Q: The target is a NUDIX domain-containing protein from Streptomyces, with this sequence: MSGTDACPVDVTVLLQREDGRVLLVPRPGPLAPPTGVLRHGEPVTARALSEVRRQTGVGVDPGDLEFCHLVHRRTAGGRGRLAVVFTAQRWTGRPRPATVWADPARPPAARTPRTAALLAEFTAGALLSLQGWTVADGGEA

The starting binder is a nanobody, numbered sequentially along its chain: QVQLQESGGGLVQAGGSLRLSCAASGSTISGNLMTWYRQAPGKQREWVATMLGDGSTRYASSVEGRFTLSRDNAKNTVYLQMNSLKPEDTAVYYCNLYRDSEDYWGQGTQVTVSS

This is the structural model for those sequences.
């Protein structure tokens, strides 16, 4: 049984200002943190910096990007995805006007369930989350 | 104290139109996040449309091209114009305002689309 499916990787950045609020961006659909899909041939941090600039208009220095959280999510059909979550507390420029600063403990109703789960895990200080896997993985915590 | 009052629901034949209103008191709608949700019997609440603080709009794919958000700041009211209505649009429609990390909800207005 050689030949393995690659696990797709999402990259998400929580821009957090001094009052603890994080930046959510308009996406097709409800609001979410800046997120993109890791491409072949690039470092995960380069994807993170690129998606922040593209979706918010601000620039984050690579030295200000910090690892926060890893999420392993089971998708429809029983396959999985990884999400690498970074934080940043310093940036240059100003976010685009359509973006929303939200308390991660009290996000707007206009967000995806995935975003709500991510923000709850962030607020709880989680370093690894397993979403949608076996009952033993979710039930024993 | 923030309060939201939806109105404009009713019974309409498929292909028809309705205009829902959400009048706010205790907060301005300008500069705040305004969202419509709907909930059909036995189903989860579904996001419909959002007006962002800068006045731009986003729609669920199921309603895009048929529904239009607008607002009247003088009346402190957000509108949802619903055209080309389908039986699948039958639901209670709820208005939401998000301000200072708080969600405020109206009590909802019933929309029923007959075939």
């Amino acid at each position: 049984m050689s030949g393995t499916d690659a696990c797709p990787v999402d990259v998400t950045v929580l821009l957090q200002r001094e009052d603890g609020r994080v930046l959510l961006v308009p996406r097709p659909g409800p609001l979410a943190p800046p997120t993109g899909v890791l491409r072949h041939g690039e470092p995960v941090t380069a994807r993170a910096l690129s998606e922040v600039r593209r979706q918010t208009g601000v620039g984050v220095d690579p030295g200000d990007l910090e690892f926060c959280h890893l999420v392993h999510r089971r998708t429809a059909g029983g396959r999985g995805r990884l999400a690498v979550v970074f934080t940043a507390q310093r940036w240059t420029g100003r976010p685009r006007p359509a973006t929303v600063w939200a308390d991660p403990a009290r996000p707007p109703a206009a967000r995806t369930p995935r975003t709500a789960a991510l923000l709850a895990e962030f607020t709880a200080g989680a370093l690894l989350s397993l979403q949608g896997w076996t009952v033993a993985d979710g039930g024993e915590a | 104290q923030v309060q939201l009052q939806e109105s404009g629901g009713g019974l309409v034949q498929a292909g028809g139109s309705l205009r829902l209103s959400c009048a706010a008191s205790g907060s301005t709608i300008s500069g705040n996040l305004m969202t419509w949700y709907r909930q059909a019997p036995g189903k989860q609440r579904e996001w419909v449309a959002t007006m962002l603080g800068d006045g731009s709009t986003r729609y669920a794919s199921s309603v895009e091209g048929r529904f239009t958000l607008s607002r009247d700041n003088a009346k402190n009211t957000v509108y949802l114009q619903m055209n080309s209505l389908k039986p699948e649009d039958t639901a209670v429609y709820y208005c939401n305002l998000y301000r200072d990390s708080e969600d405020y909800w109206g009590q909802g207005t019933q929309v029923t689309v007959s075939s």

A: All structures and binding effects here are computed predictions, not measurements.

Q: After Tyr98Ala, does the binder attach to the target better than before?

A: No, it is predicted to attach far less well. The binder's Tyr98, in CDR3, lies against target Ala102, Pro107 and Pro108 and hydrogen-bonds to the backbone of Arg106. Alanine has neither ring nor hydroxyl, which may be why no reliable binding arrangement emerges. The starting design remains the current lead.

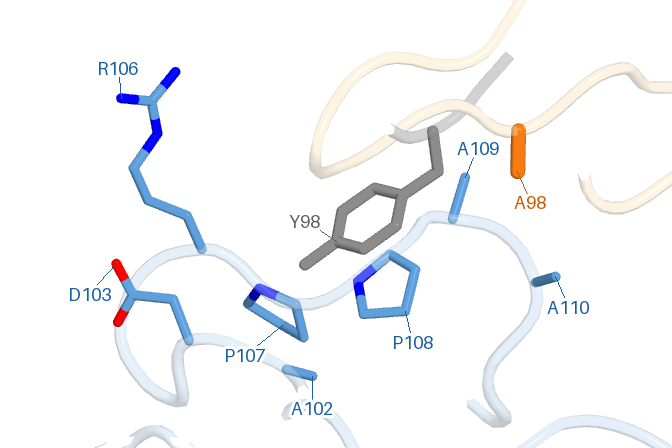
Tyr98Ala, with the old side chain gray, the new one orange, and target residues including Arg106, Pro107 and Pro108 blue. Each close-up shows one of several predicted models, with close polar atoms joined by dashes; the text counts only contacts that most of the models share.

Q: With Gly31Asp/Gly53Ala/Asp103His, does the binder become less sticky toward the target?

A: Yes, much less sticky in the prediction, with no dependable placement. Neither glycine, in CDR1 and CDR2, has a steady target contact, whereas Asp103 in CDR3 touches target Pro108 and Ala109 and hydrogen-bonds to the latter's backbone. Histidine may fit poorly there, but the three substitutions cannot be judged separately.

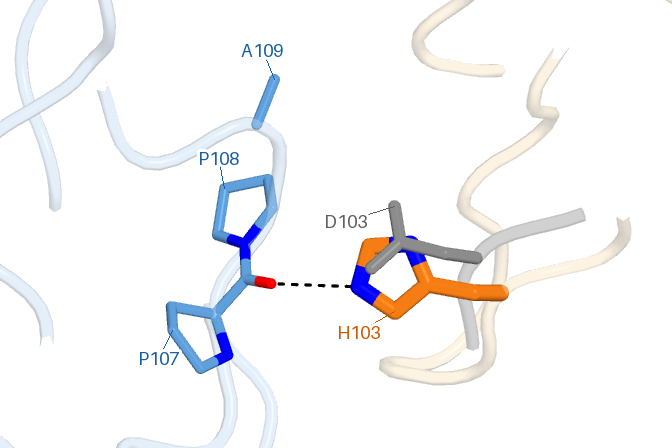
Asp103His beside target Pro107, Pro108 and Ala109.

Q: How does Asp54Ser look for binding?

A: Poor; predicted binding deteriorates sharply. Asp54 in CDR2 rests against target Pro97 and Ala98, and with serine the binder's position becomes uncertain. The shorter side chain may give up contact that this design needs.

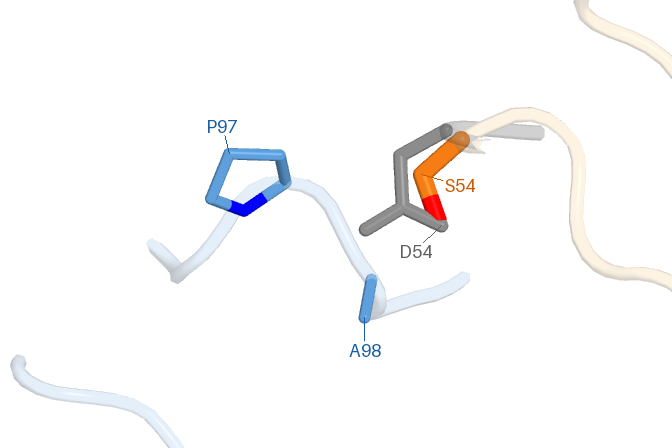
Asp54Ser beside target Pro97 and Ala98.

Q: With Thr35Trp in the binder, what outcome would you anticipate?

A: A large predicted decline. Thr35 in CDR1 touches target Ala110, and the variant has no convincing bound structure. Tryptophan is probably too bulky for that space.

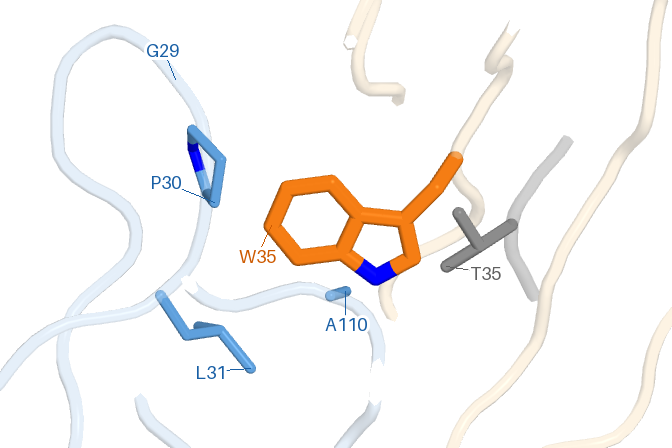
Thr35Trp with target Pro30, Leu31 and Ala110.

Q: Relative to the current lead, would Arg58Phe/Asn96Gly/Asp103Glu be expected to raise or lower binding?

A: Lower it, most likely. In CDR2, Phe58 keeps arginine's contact with target Pro26 and adds Gly29, Pro30 and Leu31. In CDR3, Gly96 loses a faint touch on target Ala109, while Glu103 keeps the backbone bond to Ala109 but leaves Pro108. Binder Leu33 and Trp47 gain contacts, but Ser101 loses its bond to the backbone of the target's own Asp103. The CDR3 losses may outweigh the gains.

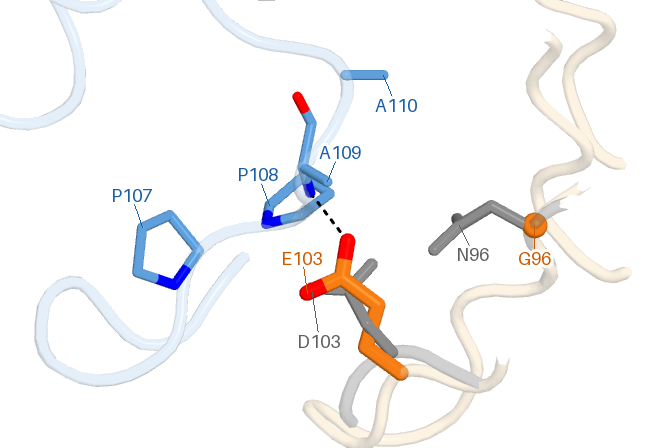
Asp103Glu and Asn96Gly near target Pro108, Ala109 and Ala110.

Q: Does the binder attach better after Leu52Glu/Arg58Met/Glu102Asp?

A: No, it is expected to attach far less well, and its placement is unresolved. In the current lead, CDR2's Leu52 touches target Pro26 and Ala98, binder Arg58 also meets Pro26, and CDR3's Glu102 forms a salt bridge with target Arg106. Putting charge on a nonpolar patch could hurt, as could shortening the bridging side chain, but this step isolates neither.

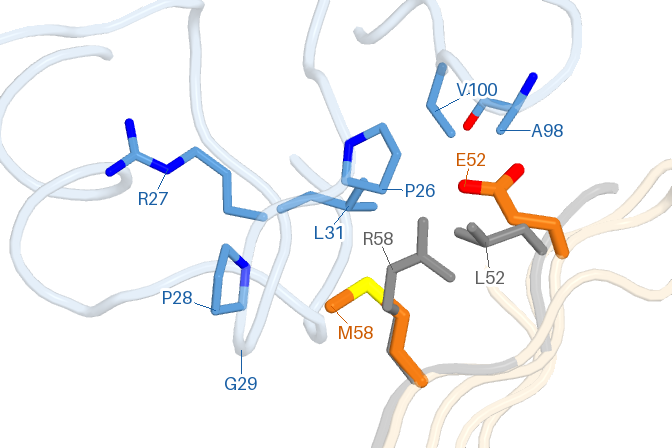
Leu52Glu and Arg58Met, laid onto the earlier design's pose, near target Pro26, Leu31 and Ala98.

Q: Does Tyr98Ile make the binder less sticky?

A: Yes, far less sticky by prediction, with no trustworthy bound arrangement. Since isoleucine fares badly like alanine, hydrophobicity alone seems insufficient. The target stretch from Arg106 to Pro108 probably suits tyrosine's flat ring and hydrogen bonding.

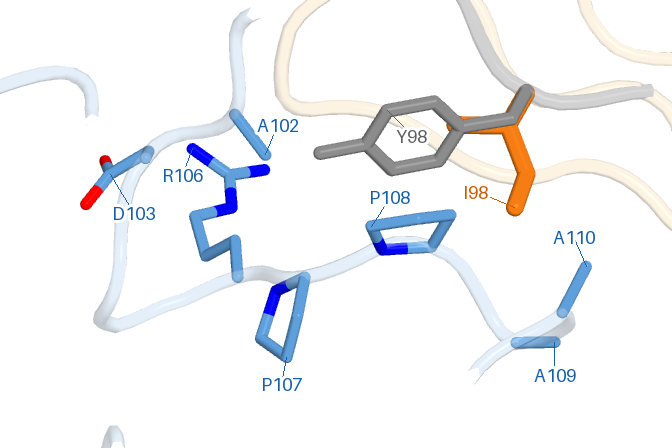
Tyr98Ile, laid onto the earlier design's pose, beside target Arg106, Pro107 and Pro108.

Q: How does the binder's Asp103Val look?

A: Poor; computed binding falls steeply, and no clear docking remains. Valine's side chain cannot hydrogen-bond to the backbone of target Ala109, which suggests that this position needs a polar group.

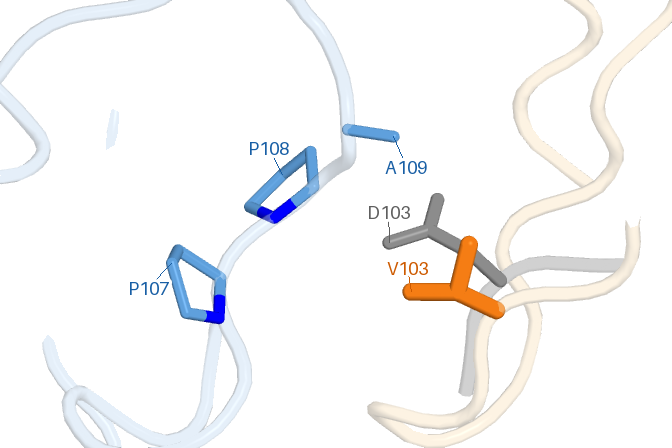
Asp103Val beside target Pro107, Pro108 and Ala109.

Q: What would you anticipate from Asp100Ala?

A: A decline in predicted binding, so the starting design is still the current lead. Asp100 in CDR3 only grazes target Arg21. Alanine loses that touch, and binder Asp54 loses target Pro97. A weak charge attraction may be involved, but these contacts explain little.

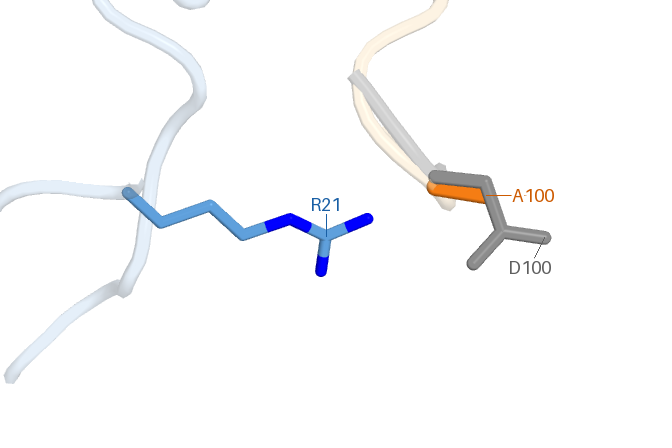
Asp100Ala near target Arg21.

Q: Would Leu52Phe/Asp100Glu/Asp103Asn be expected to raise or lower binding?

A: Raise it, most likely, and all three substitutions enter the current lead. Phe52 keeps target Pro26 and Ala98 and adds Leu31 and Val100, plausibly covering this nonpolar patch more fully. Asn103 hydrogen-bonds to the target backbone at Pro107 as well as Ala109; unlike aspartate, its amide can donate a bond. Glu100 has no steady contact. Elsewhere, binder Leu33 gains target Val100, and binder Ser101 loses its backbone bond to target Asp103. This step alone cannot apportion the credit.

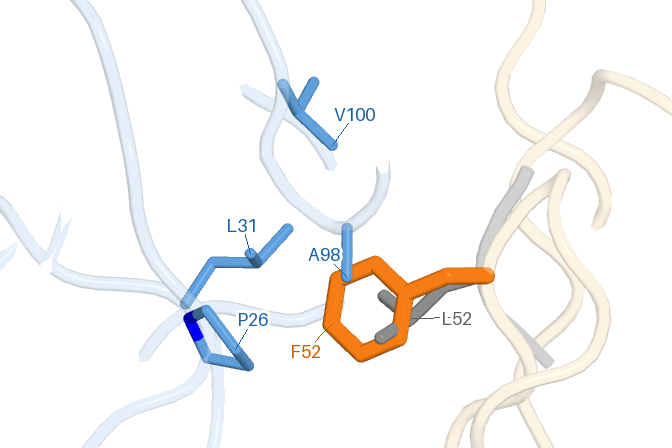
Leu52Phe among target Pro26, Leu31, Ala98 and Val100.

Q: On this new lead, does the binder attach better after Asp54Ser?

A: Yes, it is predicted to attach better, and the substitution is kept. Where aspartate simply touches target Pro97, serine also hydrogen-bonds to its backbone. Binder Phe52 gains target Thr99, binder Ser56 meets target Ala98, and binder Tyr98 trades target Val100 for Ala102. The same substitution does badly in the starting design, so context matters; perhaps Phe52 now anchors the loop well enough for serine to help.

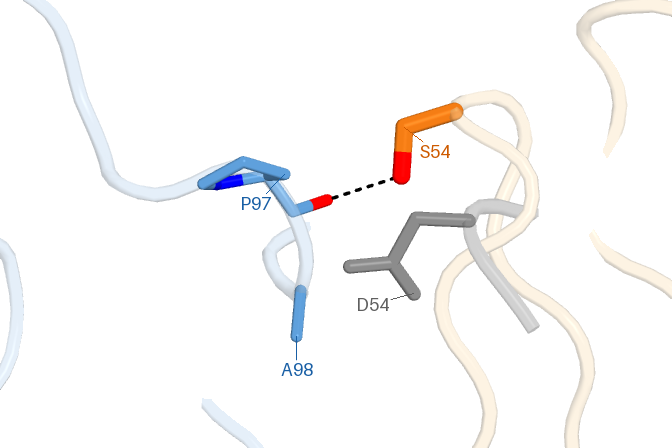
Asp54Ser with target Pro97 and Ala98.

Q: With Thr57Pro, does the binder become less sticky?

A: Yes, less sticky as modelled, so threonine stays. Neither residue at this CDR2 position steadily touches the target. However, binder Ser54 swaps its hold on target Pro97 for a backbone-to-backbone bond with Ala98, and binder Phe52 loses target Thr99. Proline's rigidity may reshape the loop.

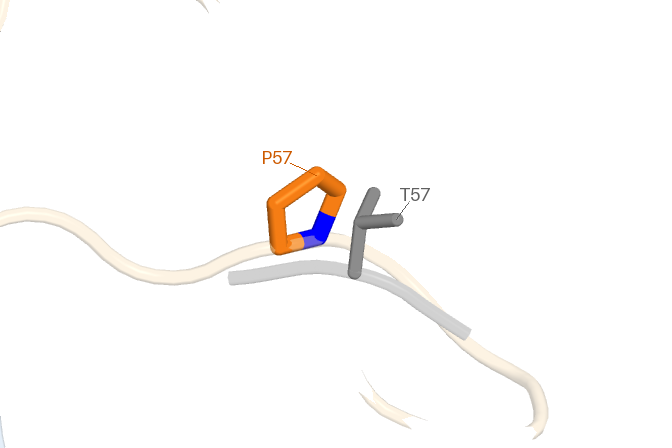
Thr57Pro, with no target residue close enough to be drawn.

Q: How does Phe52Leu look for binding?

A: Poor; predicted binding deteriorates greatly, and phenylalanine stays. Its ring spans target Pro26, Leu31, Ala98, Thr99 and Val100, while leucine leaves the binder without a well-defined position. This reversal isolates position 52 and suggests that the current lead depends on the ring's broad coverage.

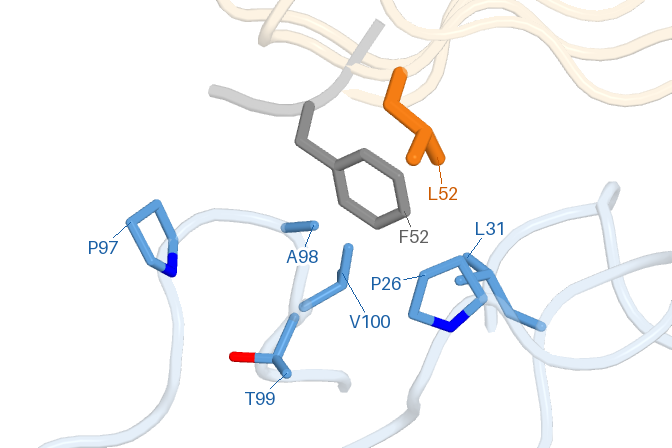
Phe52Leu among target Pro26, Leu31, Ala98, Thr99 and Val100.

Q: What outcome would you anticipate for Thr50Leu?

A: A predicted improvement, which carries it into the current lead. Thr50 in CDR2 only brushes target Ala110, whereas leucine settles against target Pro30. A longer nonpolar side chain probably suits the proline ring.

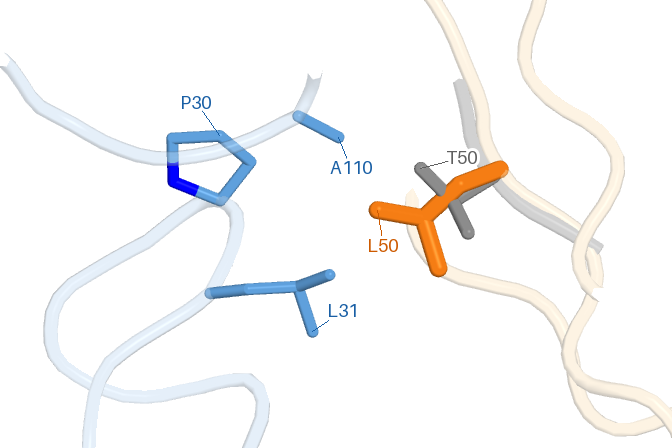
Thr50Leu near target Pro30, Leu31 and Ala110.

Q: With Leu50 in place, would Phe52Leu be expected to raise or lower binding?

A: Lower it, most likely, and by a lot. Leu52 reaches target Pro26 and Ala98 but not Leu31, Thr99 or Val100. Binder Ser54 and Ser101 lose their hydrogen bonds to target Pro97 and Asp103, respectively, and binder Ser56 leaves target Ala98. The ring seems to support contacts beyond its own, so it is retained.

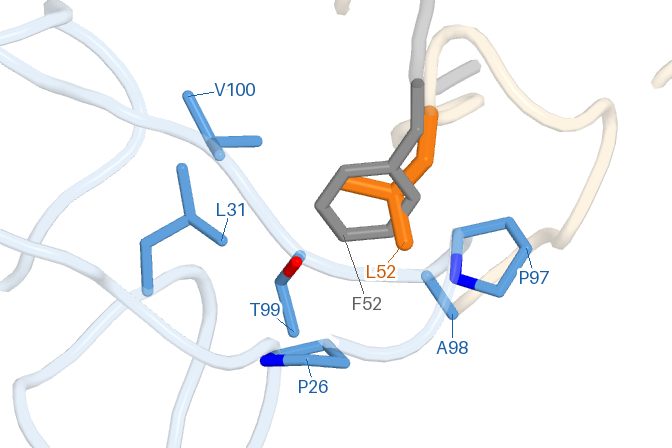
Phe52Leu with target Pro26, Leu31 and Pro97 through Val100.

Q: Which design is best overall?

A: The one carrying Thr50Leu/Leu52Phe/Asp54Ser/Asp100Glu/Asp103Asn, which is predicted to bind far better than the start: QVQLQESGGGLVQAGGSLRLSCAASGSTISGNLMTWYRQAPGKQREWVALMFGSGSTRYASSVEGRFTLSRDNAKNTVYLQMNSLKPEDTAVYYCNLYRESENYWGQGTQVTVSS

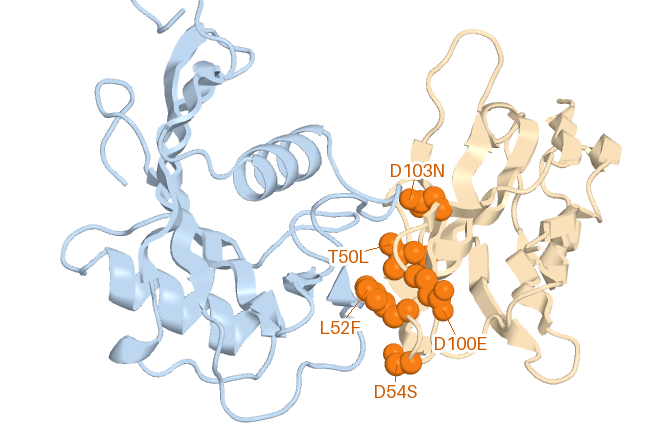
The whole final complex, with the target pale blue, the binder pale orange, and side chains that differ from the start as orange spheres.

Q: What does this target want from a binder?

A: The predictions favor nonpolar cover for its proline-rich loops, together with hydrogen bonds to their backbone. In CDR2, that means an aromatic Phe52 across target Pro26, Leu31 and Ala98 through Val100, and a hydrophobic Leu50 against target Pro30. A small polar Ser54 suits target Pro97, but is favored only in designs that have Phe52.

In CDR3, they favor Tyr98 along target Arg106 through Pro108, and a short polar residue at 103, such as asparagine, facing the target backbone at Pro107 and Ala109. The best design also keeps Glu102's salt bridge to target Arg106, and framework Tyr37 and Trp105 against target Ala109, though none of these is tested alone.

The predictions argue against small or aliphatic replacements for binder Tyr98, valine at 103, alanine at 100, great bulk at 35, proline at 57, and shrinking Phe52 back to leucine.